A phenylalanine on a beta strand offers its ring to the binder at this site on a DUF5655 domain-containing protein from Bacteroidota. That protein is our target, and the binder is a nanobody of 112 residues. All structures and outcomes here are computed, not measured in the lab.

Target sequence: MPWTCPKCKRPFKHKHQAHSCVTVTVDSHFDGKNIEVRKTYDALMKRIKKFGAFNISPAIGSIMVTREGTFLAIKAKREWLDIEFLLNRELNDFRIHKTFWATKSRCAHFIRLETPDDVDDQLLLWLKESYHTYQSPQTENRKP

Starting nanobody: EVQLVESGGGLVQAGGSLRLSCVASGILLSNNILAWYRQPPGNERDWVATIFFDLTDYADSVKGRFTVSRDNAKNTLYLQMNSLEPEDTATYYCWDFTSEIWGQGTLVTVSS

Backbone model:
């Protein structure tokens, strides 16, 4: 029988399955990190809020931002914020640290943000594209 | 020190199943781009499966038979292999895109 731990909210195969029960919050991702990292995160969230509805899911190692699927993942590092987003194309731009075709049609893009000023209009256009273009085949098939 | 350690390989008859594990230390795997590759005897390393966020993708030769998954609390990547065929015989490696680190591999032998 499937079971969700009441403390950490993670699903497991067996009731009371032994595990490393760690509660993660958005705030906990920024413990012990330069204040600029949190300010950059806050600036980013403020700007993407205007795209429309989405959920924020803090996980071990990253903060996931999802609509129908994940369109943005955020990793707080000691001195910067690493972000990852998906497009149906590969960008060729000096701000893109890395790319990787995670599936046949979805390319992951990696950008490092060091200060709130790095959250600029061009980044927001790419993130808005990610927000609007993610569609799984299962999700499309389930919508009329 | 960052390490990836595969386990769960062995000898299995065609039609059988195995579950491979890849345990990481020194790095959190959670939500990274993670992949399984395999190297058949005398051949190059071939891509098998990738997991990233909620997304999975598979090589055509294993699609429908293999399932990649992860357990973030255990810092472990899995590959469930069902309906195994002799052509699946290979050393299987896990790989983390961010660190670019490979595991040492675990051998799977499928007998006819």
């Amino acid at each position: 029988m499937p079971w969700t731990c009441p403390k950490c909210k993670r699903p497991f195969k067996h009731k009371h399955q032994a595990h490393s029960c760690v509660t993660v919050t958005v705030d906990s991702h920024f413990d012990g990190k330069n204040i600029e990292v949190r300010k950059t995160y806050d600036a980013l969230m403020k700007r993407i809020k205007k795209f429309g509805a989405f959920n924020i899911s803090p996980a071990i190692g990253s903060i996931m931002v999802t609509r129908e699927g994940t369109f943005l993942a955020i990793k707080a590092k000691r001195e910067w914020l690493d972000i990852e987003f998906l497009l149906n194309r590969e960008l060729n731009d000096f701000r893109i640290h890395k790319t990787f075709w995670a599936t046949k049609s979805r390319c992951a893009h990696f950008i490092r943000l060091e200060t709130p000023d790095d959250v600029d209009d061009q980044l927001l256009l790419w993130l808005k594209e990610s927000y609007h273009t993610y569609q799984s085949p299962q999700t499309e098939n389930r919508k009329p | 020190e960052v390490q990836l350690v595969e386990s769960g390989g062995g000898l299995v008859q065609a039609g059988g199943s195995l579950r491979l594990s890849c345990v990481a230390s020194g790095i959190l795997l959670s939500n990274n781009i993670l992949a399984w590759y395999r190297q058949p005897p005398g051949n190059e390393r071939d891509w098998v499966a990738t997991i990233f966020f909620d997304l999975t993708d598979y090589a055509d030769s294993v699609k429908g038979r293999f399932t990649v998954s992860r357990d973030n609390a255990k810092n472990t990547l899995y590959l469930q292999m069902n309906s195994l065929e002799p052509e699946d015989t290979a050393t299987y490696y896990c790989w983390d895109f961010t660190s670019e680190i490979w595991g040492q591999g675990t051998l799977v032998t499928v007998s006819s």

Numbering is sequential along each chain and follows no antibody scheme. The phenylalanine is target F100, and binder I33, W95 and F97 gather around it. In CDR2, binder F52 and F53 cover a hydrophobic stretch that includes target M64, L86 and A108, while CDR1 reaches the target loop from A59 to S62. Each trial alters the best design so far, which we call the template, and is compared with it.

In trial 1, the D54->V variant is predicted to associate with the target less readily than the template. Binder D54, in CDR2, only grazes target G69 and T70, yet with valine the nanobody has no reliable placement. So light a contact does not explain the loss, though a branched, nonpolar side chain may suit this loop poorly.

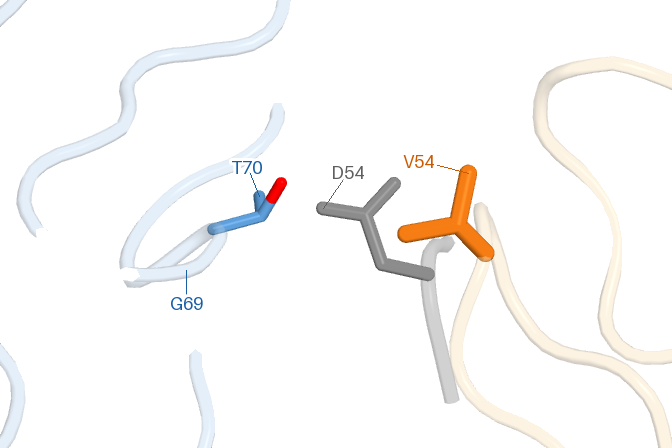
D54->V near target G69 and T70, with the variant laid onto the earlier pose, the old side chain in gray, the new one in orange and target residues in blue. Throughout, dashed lines are the polar contacts of just the one model drawn; a bond that most other predictions lack is treated as absent in the text.

Making the change S30->P in trial 2 loosens the template's modelled grip. Binder S30, in CDR1, hydrogen bonds to the backbone of target I60, whereas the proline variant finds no convincing pose. Proline lacks both a hydroxyl and a backbone NH and restricts the loop's shape, any of which could matter.

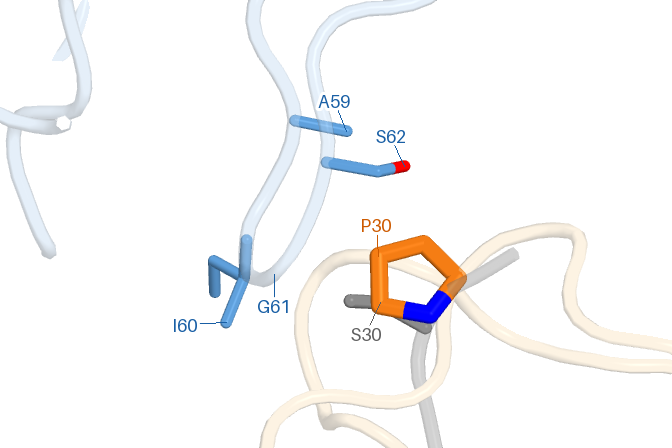
S30->P beside target A59, I60, G61 and S62.

With D57->M in trial 3, the target is expected to find the nanobody a looser partner. Binder D57 rests on target T103 and hydrogen bonds to the backbone of K104. With methionine the binding arrangement becomes uncertain, perhaps because a thioether is a poor substitute for a carboxylate as a hydrogen bond acceptor.

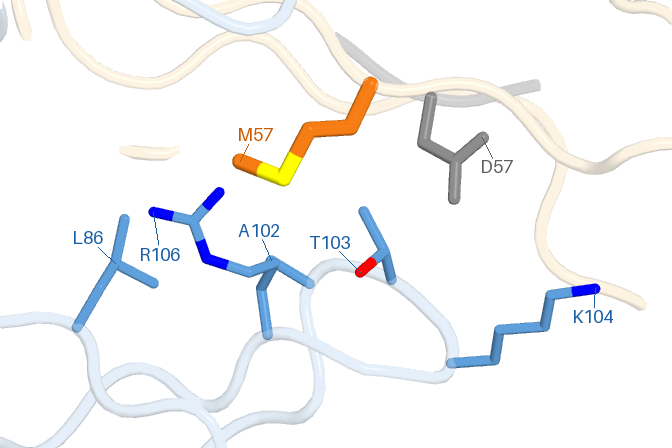
D57->M with target A102, T103, K104 and R106.

When I33->T is introduced in trial 4, predicted binding weakens. Binder I33 lies against target F100 and F110, and the threonine variant cannot be placed with confidence. Threonine keeps the branching but is smaller and more polar, so it probably covers these rings less well.

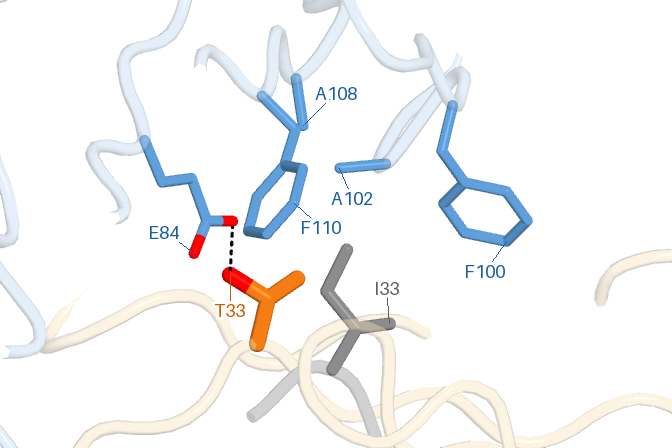
I33->T with target F100, A102, A108 and F110.

Trial 5 compares F97->Y with the template, and computed binding is about equivalent. Either ring at this CDR3 position contacts target K98, F100 and F110. The tyrosine adds a hydrogen bond to the backbone of target T99, which may only repay the cost of taking its hydroxyl out of water. The starting design remains the template.

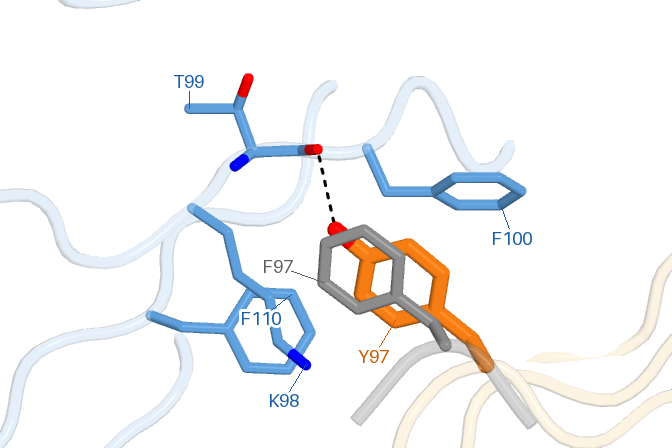
F97->Y among target K98, T99, F100 and F110.

The variant in trial 6 carries both F53->L and D54->E, and is predicted to associate more readily than the template. Binder L53 keeps the phenylalanine's contacts with target M64 and T70 but gives up A73 and L86. Binder E54, a carbon longer than the aspartate that scarcely reached the target, lies against G69 and hydrogen bonds to both the backbone and side chain of T70. Extra reach is a plausible explanation, but this trial cannot separate the two changes. Both enter the template.

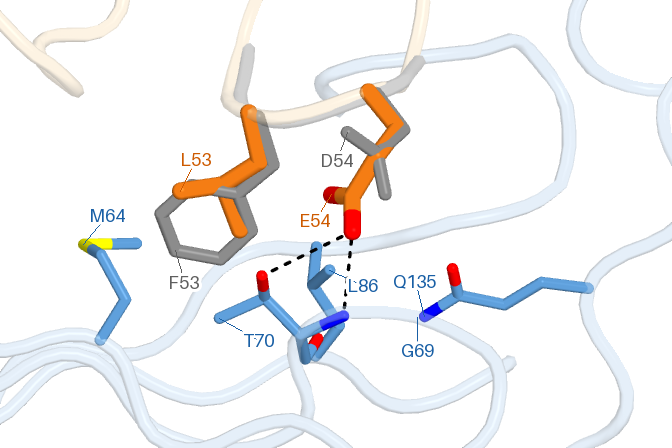
F53->L and D54->E near target M64, G69, T70 and L86, with the old binder laid onto the new pose.

Grafting N31->A onto that template in trial 7 improves its modelled grip. Binder N31 touches target M64 and hydrogen bonds to S62. Alanine keeps the M64 contact, and its backbone bonds to target K75. Binder S30 takes up a bond to target S62 and settles against G61, while binder D57 loses its bond to target K104. The smaller side chain seems to let CDR1 seat itself better, and A31 is carried forward.

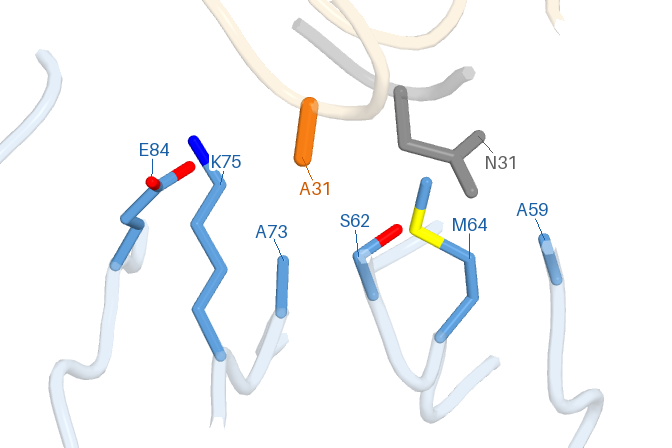
N31->A with target S62, M64, A73 and K75.

If L29->D is engineered in, as in trial 8, the target is expected to find the binder a tighter partner. Binder L29 has no consistent contact. Aspartate lies against target G61, hydrogen bonds to the backbone of G61 and S62 and to the S62 side chain, and forms a salt bridge with K75. A carboxylate is well suited to a loop offering backbone NH groups and a hydroxyl, which probably explains the gain.

The pose also shifts. Binder L28 leaves target I60 and G61, and binder S30 loses its bond to I60. In exchange, binder I27 meets target I60, and the backbone of binder F97 bonds to target K98. D29 joins the template.

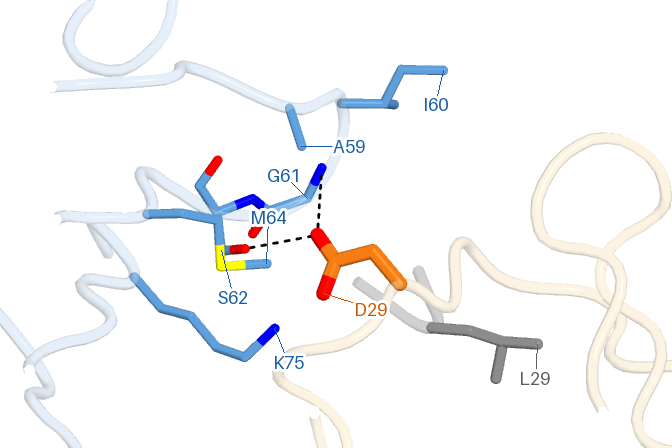
L29->D with target I60, G61, S62, M64 and K75.

Introducing T98->F in trial 9 weakens predicted binding. Binder T98, in CDR3, touches target F110 and bonds through its backbone to target K98. Phenylalanine retains only the F110 contact. Binder F97 also loses its bond to target K98, and binder D29 and N32 let go of target K75, suggesting that the bulky ring disturbs the fit beyond its own position.

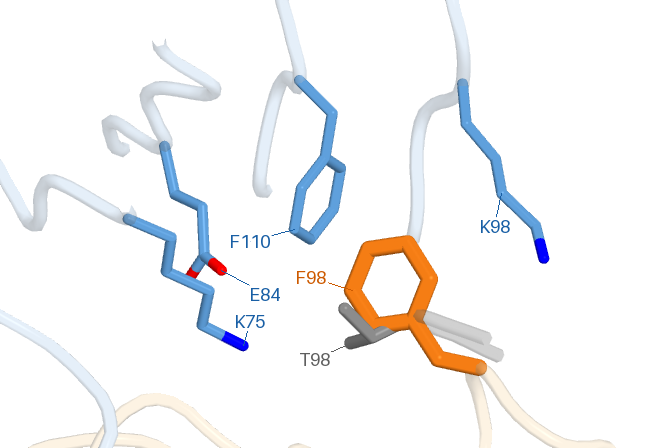
Binder T98->F with target K75, E84, K98 and F110.

Trial 10 weighs A31->N against the template, and computed binding is far worse. Binder A31 sits against target M64, and restoring asparagine leaves no dependable pose. Recall that the starting design accommodates this same asparagine. With D29 in place and the pose shifted, there may no longer be room for it.

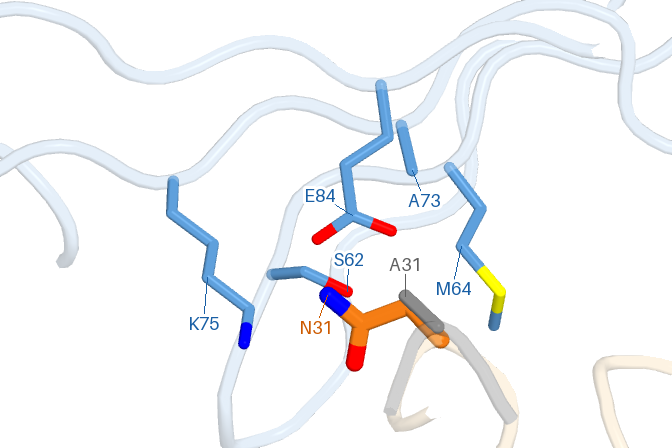
A31->N near target S62, M64, A73 and K75.

In trial 11, the F52->Y variant is predicted to bind more readily than the template. The ring still covers target L86, A102 and A108, and now also touches and hydrogen bonds to E84. Tyrosine appears to match a hydrophobic patch with an acid at its edge. Elsewhere, binder A31 regains its backbone bond to target K75, and binder E54 its contacts with target G69 and the T70 backbone. The links from binder D29 and N32 to target K75, and from the binder F97 backbone to target K98, are lost, so these seem dispensable. Y52 is kept in the template.

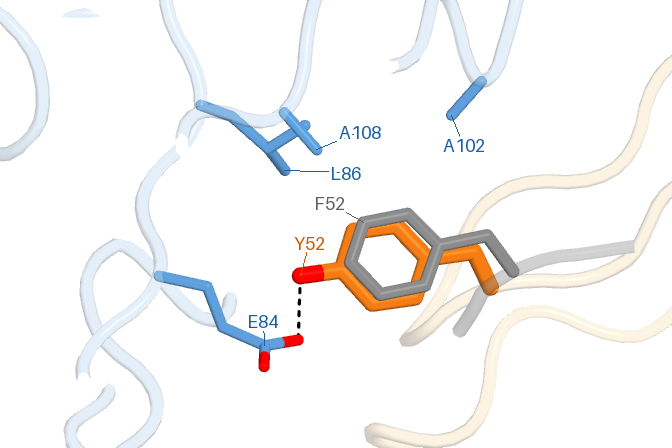
F52->Y with target E84, L86, A102 and A108.

Adding T56->H in trial 12 leaves the modelled grip essentially unchanged. Both side chains merely brush target T103, so this CDR2 position probably contributes little. Binder K63 comes near the like-charged target K104 without an evident penalty. The template keeps T56.

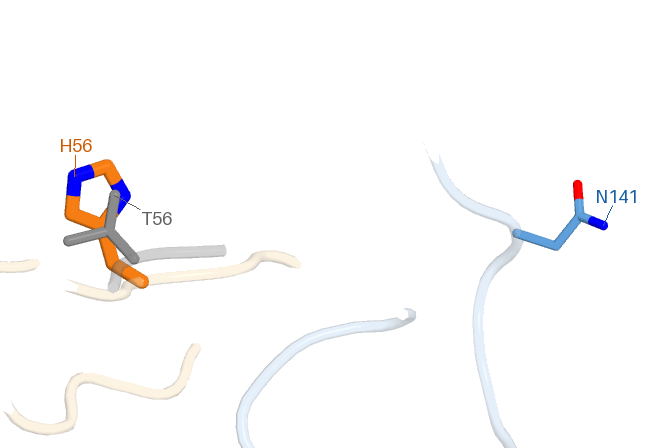
T56->H with target N141.

With Y52->K in trial 13, the nanobody is expected to be a far looser partner. Lysine forms a salt bridge with target E84 and still touches L86 and A102, but no longer A108. Binder A31 and E54 lose bonds to target K75 and T70 respectively, binder T50 leaves target F100, and binder K63 approaches target K104. Pairing charges apparently cannot make up for losing a broad ring on this mostly nonpolar patch.

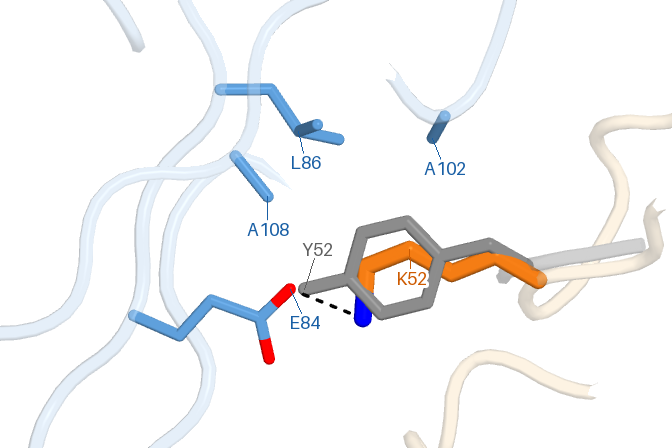
Y52->K with target E84, L86, A102 and A108.

If Y52->L is introduced instead, in trial 14, predicted binding weakens. Of the tyrosine's partners, leucine retains only target A102. Binder A31 loses its bond to target K75, binder E54 slips from target G69 and the T70 backbone, and binder K63 again nears target K104. Hydrophobicity alone seems insufficient: the variants at position 52 together suggest that the ring supplies coverage and the hydroxyl adds to it.

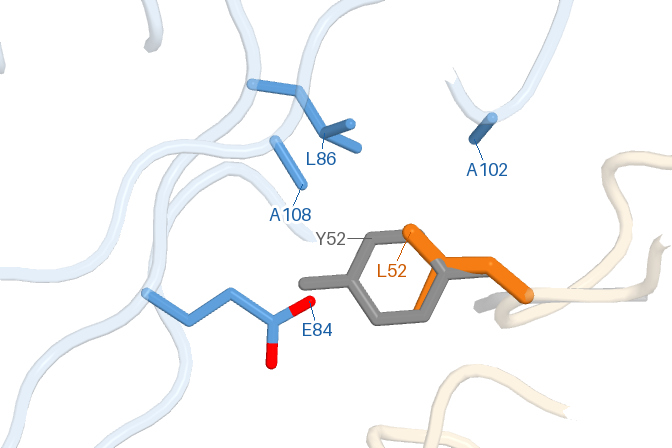
Y52->L with target E84, L86, A102 and A108.

Trial 15 sets I33->Y together with E54->F against the template, and computed binding is far worse. No trustworthy pose emerges. Tyrosine may crowd target F100 and F110 where isoleucine fits, and phenylalanine cannot make the glutamate's hydrogen bonds to target T70. Either change, or both, could be responsible.

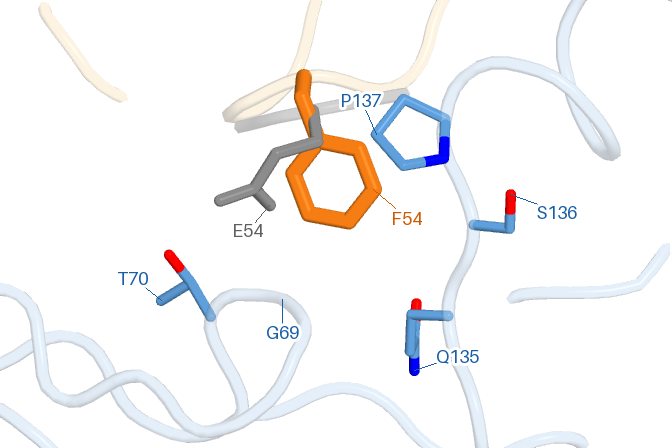
E54->F with target G69, T70, Q135, S136 and P137.

In trial 16, the variant combining S30->M and E54->S is predicted to associate less readily than the template. Binder position 30 only skims target M64 with either side chain. Binder S54 makes no lasting contact where glutamate holds target G69 and T70, and binder D29 loses touch with target M64. Serine's short reach is a likely cause, although neither change is tested alone.

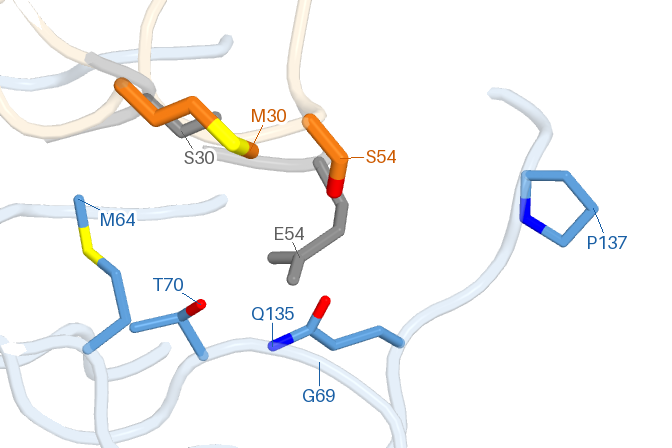
E54->S and S30->M with target M64, G69, T70, Q135 and P137.

The best design overall is the template from trial 11, carrying L29->D, N31->A, F52->Y, F53->L and D54->E. It is predicted to bind far better than the starting nanobody, and its interface is modelled with confidence.

Final nanobody: EVQLVESGGGLVQAGGSLRLSCVASGILDSANILAWYRQPPGNERDWVATIYLELTDYADSVKGRFTVSRDNAKNTLYLQMNSLEPEDTATYYCWDFTSEIWGQGTLVTVSS

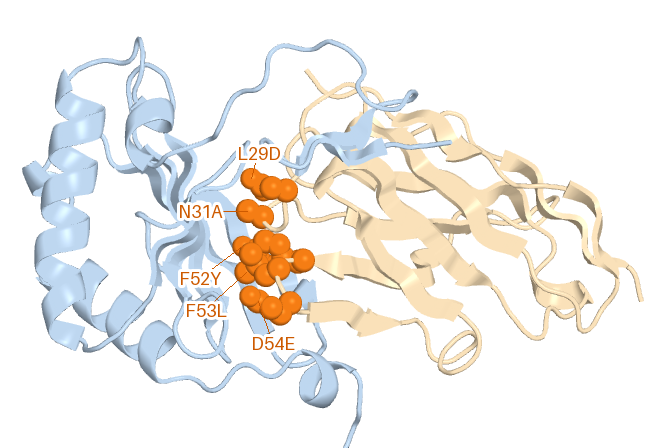
The whole final complex, with the target in pale blue, the binder in pale orange and side chains that differ from the start as orange spheres.

What does this target want from a binder? The predictions favor nonpolar coverage of its strands, with hydrogen bonds to the surrounding loops. On the strands, binder I33, W95 and F97 gather at target F100, with I33 and F97 also covering F110, and tyrosine serves about as well at 97. Binder position 52 does best with tyrosine, whose ring spans target L86, A102 and A108 while its hydroxyl reaches E84. At the loops, the favored binder residues are acids that can bond to backbone: D29 at target G61 and S62, E54 (selected together with L53) at target T70, and D57 at target K104. Binder position 31 favors a small alanine against target M64.

The predictions argue against proline at binder position 30, asparagine at 31, threonine at 33, lysine or leucine at 52, methionine at 57 and phenylalanine at 98. Every variant lacking an acid at 54 also fares worse, though only valine is tested alone. An added hydrogen bond or salt bridge does not guarantee better predicted binding, least of all when it costs the packing around it.